User: The target is a bacterial two-component sensor histidine kinase, possibly just one domain of it: MRSTLNLLTMLTLGILVLGGWRVYADARQEDRMISTARIAKERLHSEIRLRSALDGNDVTAQGWVRDVPIEWFNPVPMNPWFESTERRWLEIAAPEDGRRRDPREIAVSRPDQAAWWFNPGNGEVRARVPQLGTSAATQALYDLVNH

The starting design is a 94-residue minibinder: EEPILAIILFRVALFVRAVRRVIQTFREELERQDERDRREYRRFRDNRDSPEYRELVRRVFRRVRRLKARAIAGLLFIVPFFLLSHAIILAALD

Structure prediction before any mutation:
Amino acid sequence: MRSTLNLLTMLTLGILVLGGWRVYADARQEDRMISTARIAKERLHSEIRLRSALDGNDVTAQGWVRDVPIEWFNPVPMNPWFESTERRWLEIAAPEDGRRRDPREIAVSRPDQAAWWFNPGNGEVRARVPQLGTSAATQALYDLVNH
Amino acid sequence: EEPILAIILFRVALFVRAVRRVIQTFREELERQDERDRREYRRFRDNRDSPEYRELVRRVFRRVRRLKARAIAGLLFIVPFFLLSHAIILAALD
Repeated sequence: MRSTLNLLTMLTLGILVLGGWRVYADARQEDRMISTARIAKERLHSEIRLRSALDGNDVTAQGWVRDVPIEWFNPVPMNPWFESTERRWLEIAAPEDGRRRDPREIAVSRPDQAAWWFNPGNGEVRARVPQLGTSAATQALYDLVNH
Repeated sequence: EEPILAIILFRVALFVRAVRRVIQTFREELERQDERDRREYRRFRDNRDSPEYRELVRRVFRRVRRLKARAIAGLLFIVPFFLLSHAIILAALD
């Protein structure tokens, strides 16, 4: 009896410690993904700025390249939440959206939706984020990555 | 034989109900906090470059993490209680 209670006590403490560690590890992983996304966004933005300034690239009246071929990058800028090769890697904003600082949809809701968004009208680059459980949490993640 | 099976199924049903209640409580609280946070976001509709907005963003994100941790803790307490009560019942049957 006493040995059984001691074993269950140790098992209970072990579960609580592992649970606490799991919460800590999830938070750390989330912070790493935010940092990775921010770094990749800055790489993408810097390359677009460089290519927009170079002669021979087709640019808009605002001075930004109209297209961003994936061949400019080695390694490819990776959005850590969306590593699938099935999706378009970058969405280029339509001219109708040329004044927008942010995409109309800040989160990926469809499997074919691009993980990156670029607006040649103003030069803004944004990373889309996964949908979280609430719209406020999703907005907060988007702002942590993009701003 | 069959009464023992019925007792086991009843206890599994109670365990499932307890887990569902923790998840429901988490979702309800998350929705309440979402409503408050959306109101705060509307205050900054035209001023999203300010330090106050950045602090709001961090506060919302930390709050969601706290709610997730609370829900995980609740689920982690249910599992040992279920196992402990099961072990006590088996010991009593001896």

Where do they meet?

Model: Every structure and binding effect discussed here is computed, not measured. The site combines two mostly helical stretches of the target, one running from its N-terminus to I34, the other from T134 to H147. The binder's first helix lies by the target's T134 to A140, while its second runs across both stretches. A binder loop between them reaches the target's R101.

User: How do the binder edits Y41W, V60L and P80L together alter the interaction?

Model: The predicted interaction is greatly diminished, with no reliable bound arrangement. In the starting design, Y41 on the first helix rests against the target's A136 and Q139 and hydrogen-bonds to the A140 backbone. On the second helix, V60 meets the target's A136 and A140, and P80 its T12. Two larger side chains may crowd the patch around A136, but no edit is isolated. The starting design remains the current lead.

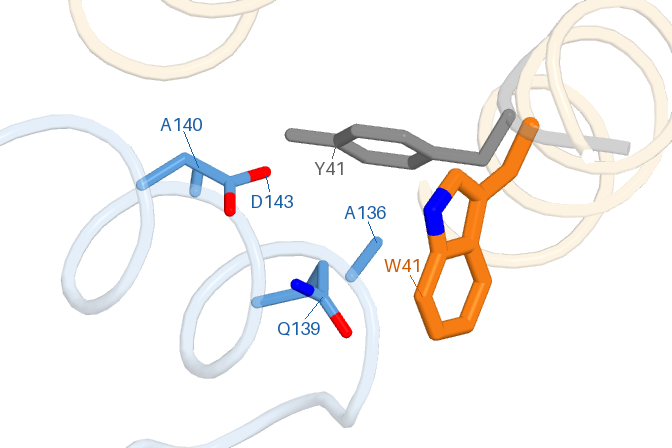
Y41W beside the target's A136, Q139, A140 and D143, with the old side chain gray, the new one orange and target residues blue. Only one of the repeated predictions is pictured each time, with dashes for its possible hydrogen bonds; the text counts only contacts that most of the models share.

User: Is F61R a neutral change as far as binding goes?

Model: No, it is predicted to be highly detrimental, and is dropped. F61, on the second helix, nestles among the target's E30, I34, A140, L141 and L144, bridging both stretches. With arginine, no convincing complex forms. Although E30 is acidic, the pocket is mostly hydrophobic, so replacing the ring with a charged group is probably costly.

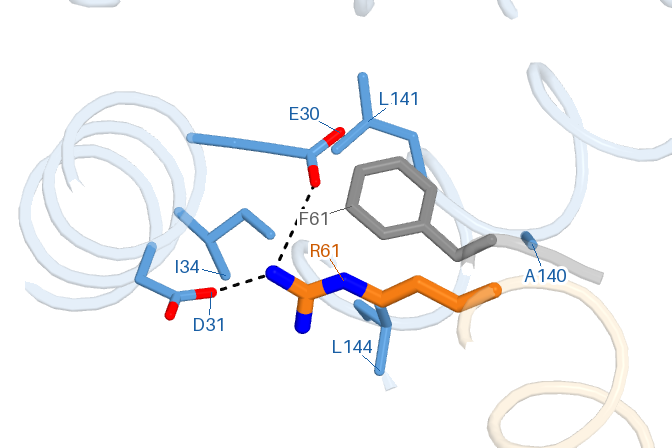
F61R among the target's E30, D31, I34, A140, L141 and L144.

User: Would the L76I variant be a stronger or weaker candidate?

Model: Neither; it seems equivalent in the predictions. L76, further along the second helix, lies over the target's G19, and isoleucine also reaches I15 and L16. Both side chains suit this nonpolar surface, and the added contacts bring no clear gain. The current lead stands.

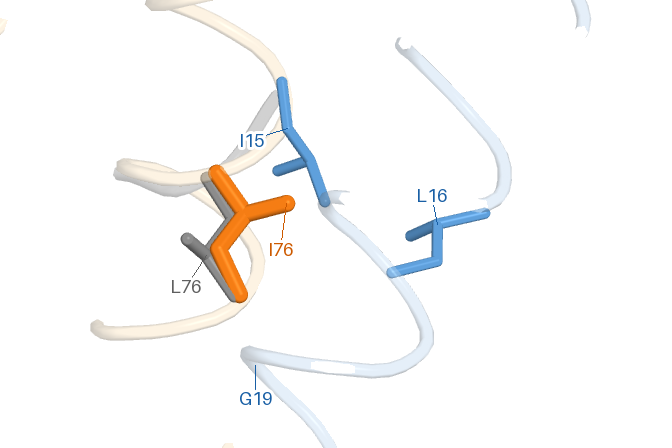
L76I with the target's I15, L16 and G19.

User: Does Y41F favour or disfavour binding?

Model: It favours predicted binding, and becomes the current lead. Losing the hydroxyl removes the hydrogen bond to the target's A140 backbone, but the ring keeps A136 and Q139 and now sits against A140. The binder's D34 also gains a hydrogen bond to the target's S135 backbone. A plain ring may simply seat better on these small, nonpolar alanines.

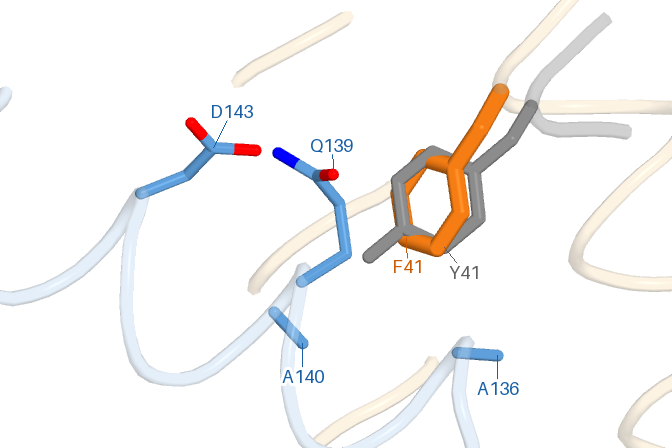
Y41F with the target's A136, Q139, A140 and D143.

User: Do L30F, D49G and Y53F together weaken the interaction?

Model: Yes, the modelled interaction weakens sharply, so none is kept. On the first helix, F30 touches the target's T134 as leucine does. In the loop, G49 gives up the salt bridge to the target's R101. On the second helix, F53 stays against the target's D143 but cannot hydrogen-bond to it. The binder's R48 gains a salt bridge to D143, evidently without compensating. The lost polar contacts could matter, as could the bulkier F30 or a looser loop.

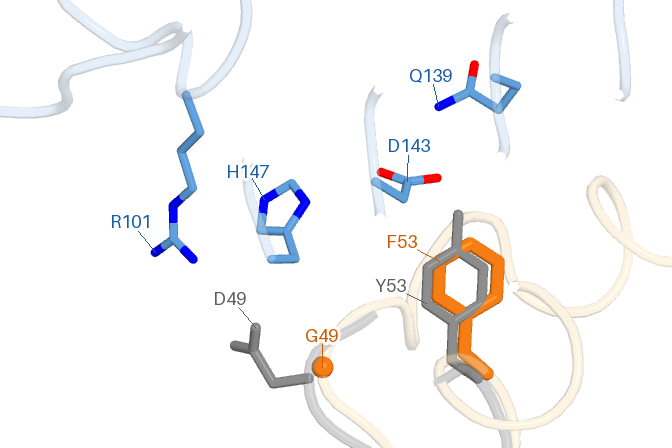
Y53F and D49G with the target's R101, Q139, D143 and H147.

User: Does the R48K variant bind less or more avidly than the current lead?

Model: About equally avidly, by prediction. Either side chain at this loop position only grazes the target's Q139, and the positive charge is preserved, so little changes. The current lead keeps R48.

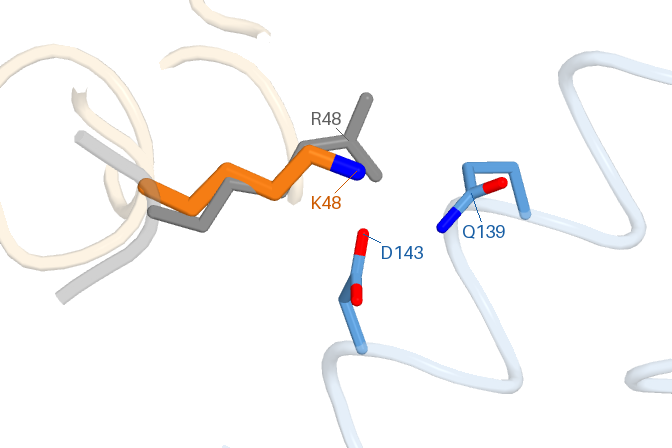
R48K near the target's Q139 and D143.

User: State how H86M alters the interaction.

Model: It leaves the computed interaction essentially unaltered and is not carried forward. Position 86 is late in the second helix, where neither histidine nor methionine makes lasting contact with the target.

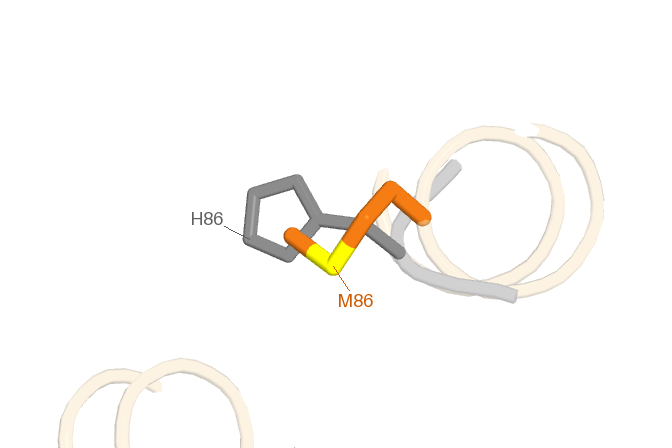
H86M, with no target residue close enough to be drawn.

User: Is the combination L30V, D37K and L76E neutral?

Model: No, it is predicted to be very harmful, leaving no dependable pose, and is discarded. In the current lead, L30 touches the target's T134, D37 on the same helix touches A136, and L76 covers G19. The edits shorten one side chain, reverse a charge and put an acid on a nonpolar surface. The last looks especially unsuitable, though their effects cannot be separated.

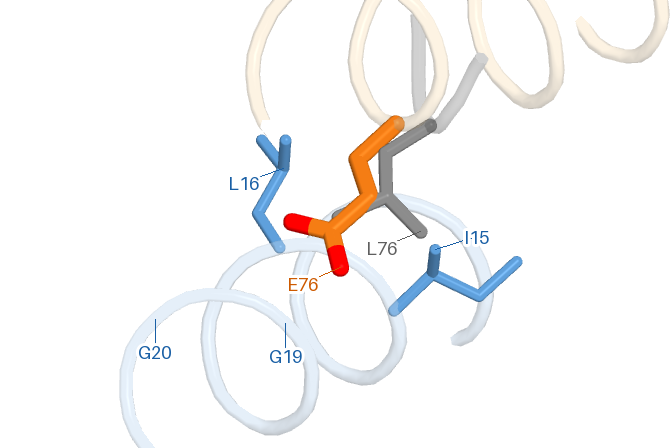
L76E with the target's I15, L16, G19 and G20.

User: Would D34N, P80A and L90V make a stronger or weaker candidate?

Model: Stronger, the predictions suggest, and all three enter the current lead. N34 keeps the contact with the target's T134 and the hydrogen bond to the A136 backbone, while bonding to S135 itself instead of its backbone. Position 80 shifts from the target's T12 to L16, and the binder's A87 gains contact with the target's L5. Position 90 has no steady contact either way. Asparagine can donate as well as accept hydrogen bonds, and removing proline may regularize the second helix, but neither can be credited alone.

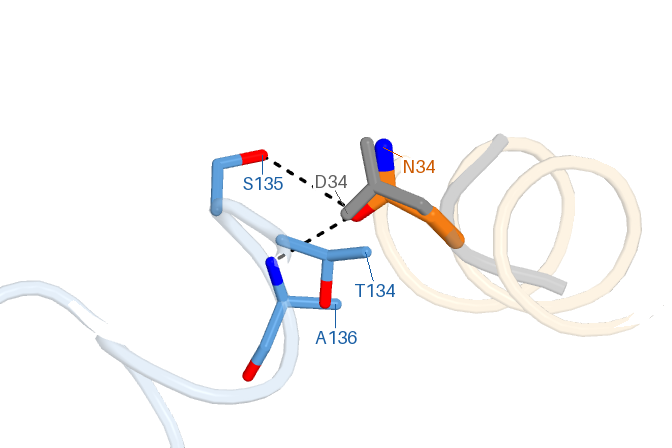
D34N with the target's T134, S135 and A136.

User: Comment on whether R38E favours or disfavours binding.

Model: It does neither in the predictions. R38, on the first helix, only brushes the target's S135 and A136. Glutamate adds a hydrogen bond to S135, while the binder's A87 loses the target's L5. This marginal position seems to tolerate either charge, and the current lead is unchanged.

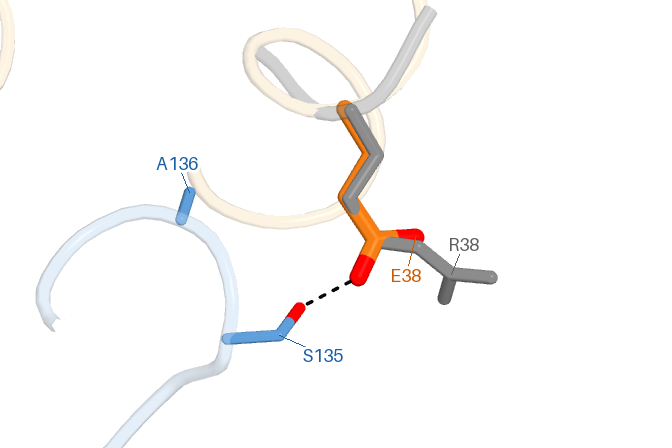
R38E with the target's S135 and A136.

User: Do N34M, F41A and A80E weaken the interaction?

Model: Yes, the predicted weakening is severe, with no credible docking, so they are set aside. Methionine lacks N34's polar group for bonding to the target's S135 and A136. Alanine removes the ring covering the target's A136, Q139 and A140, and glutamate brings charge to where A80 meets its L16. Any of these could contribute.

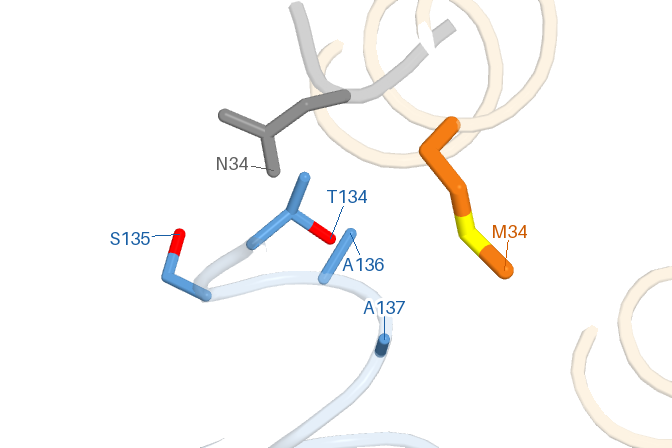
N34M with the target's T134, S135, A136 and A137.

User: Does the A69Q variant bind less or more avidly?

Model: It is expected to bind about as avidly. A69, on the second helix, scarcely reaches the target's V23, whereas glutamine rests against it. A polar side chain probably gains little from touching valine. The current lead keeps A69.

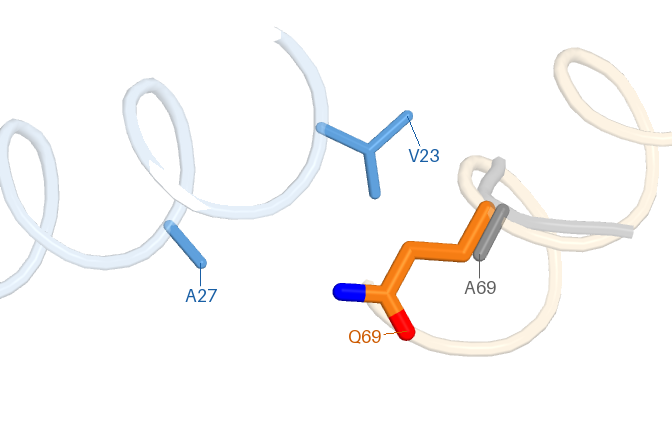
A69Q with the target's V23 and A27.

User: How do Y53I, F61Y and A80V alter the interaction?

Model: The computed interaction is much diminished, no trustworthy complex emerges, and the current lead stays. Isoleucine cannot make Y53's hydrogen bond to the target's D143. Tyrosine adds a hydroxyl to the ring lodged among the target's I34, L141 and L144. Valine is bulkier than A80 beside the target's L16, and less suited to a helix. Polarity at 61 being unwelcome would fit F61R, but is not isolated here.

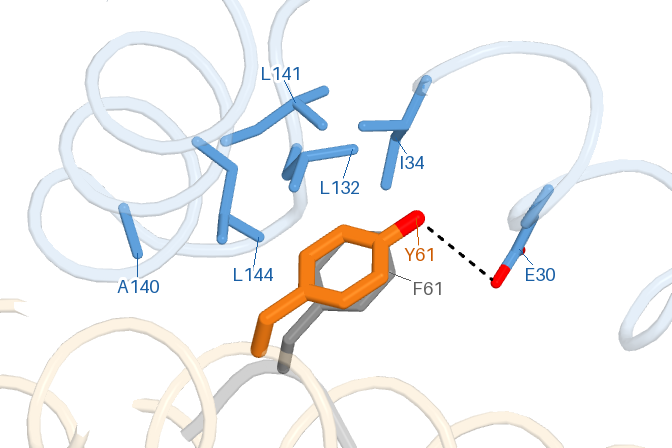
F61Y with the target's E30, I34, L132, A140, L141 and L144.

User: Are R48K, D49A and L84Q neutral together?

Model: Yes, they are predicted to be roughly neutral, and are not adopted. K48 still skims the target's Q139, and A49 loses the salt bridge to R101. On the second helix, L84's contact with the target's T12 gives way to Q84 touching and hydrogen-bonding to T9, while the binder's A87 loses the target's L5. The salt bridge thus looks dispensable, unless the new bond offsets it, so its loss may not explain the earlier variant containing D49G.

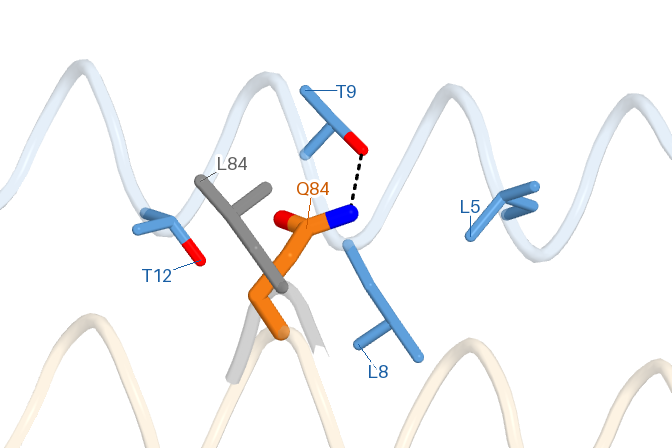
L84Q with the target's L5, L8, T9 and T12.

User: Would R38Q, F41N and L76I give a stronger or weaker candidate?

Model: Far weaker by prediction, with no well-defined binding mode, so none is retained. R38 only skirts the target's S135 and A136, and tolerates glutamate. L76I, over the target's G19, is neutral alone in the starting design. Suspicion therefore falls on F41N, which replaces the ring on the target's A136, Q139 and A140 with a small polar group, though that remains an inference.

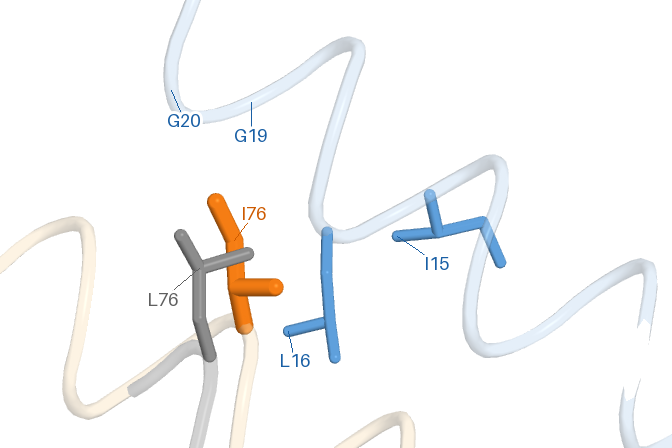
L76I with the target's I15, L16, G19 and G20.

User: Do F41S, R48S and A69G favour or disfavour binding?

Model: They strongly disfavour predicted binding, and the binder finds no reliable placement. R48 and A69 have only glancing contact with the target's Q139 and V23, respectively, whereas F41 covers A136, Q139 and A140. Losing that ring is the likeliest cause, consistent with the variants carrying F41A and F41N, although glycine may also loosen the second helix. The current lead is unchanged.

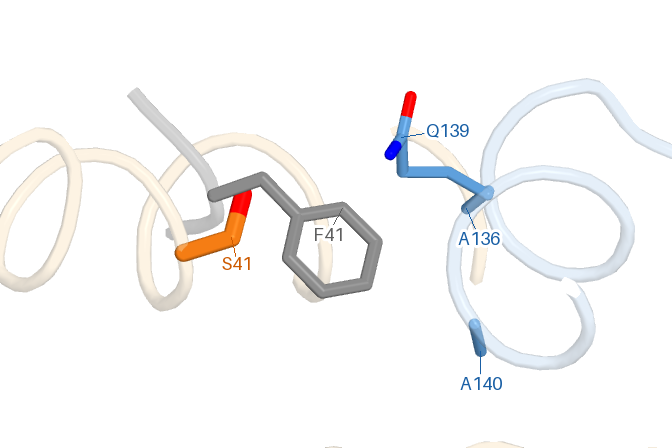
F41S with the target's A136, Q139 and A140.

User: Which design is best overall?

Model: The current lead, carrying D34N, Y41F, P80A and L90V, is predicted to bind better than the start and has a confidently modelled interface: EEPILAIILFRVALFVRAVRRVIQTFREELERQNERDRREFRRFRDNRDSPEYRELVRRVFRRVRRLKARAIAGLLFIVAFFLLSHAIIVAALD

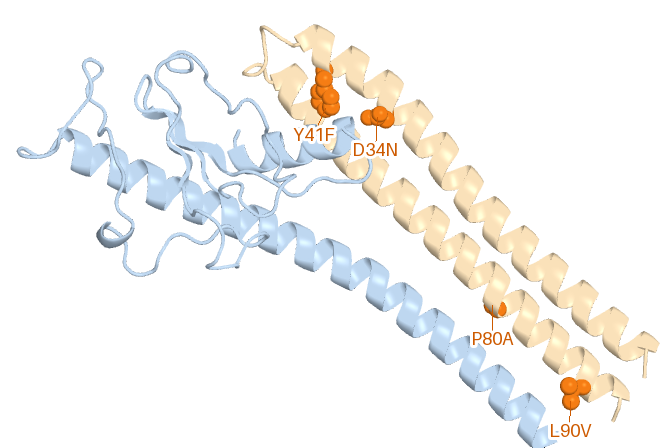
The whole final complex, with the target pale blue, the binder pale orange and side chains that differ from the start as orange spheres.

User: What does this target want from a binder?

Model: The predictions favour two phenylalanines: binder F61 in the pocket by the target's I34, L141 and L144, and F41 across its A136, Q139 and A140. Each has support from a single edit. The binder's V57, V60 and V64 add compact hydrophobic contacts nearby. Around them, the favoured design pairs binder N34 with the target's S135 and A136, Y53 with D143, and R65 with E30 and D31, though none of these is tested alone.

Along the target's N-terminal helix, the favoured design presents nonpolar side chains, including I72, leucine at 76 (isoleucine appears equivalent) and alanine at 80. Binder positions 38, 48, 69 and 86 tolerate the single edits tried, and 49 and 84 appear adaptable.

The clearest thing to avoid is arginine at binder position 61. On the weaker evidence of combined edits, the predictions also discourage tyrosine there, small side chains or tryptophan at 41, acids at 76 or 80, and losing the hydroxyl at 53.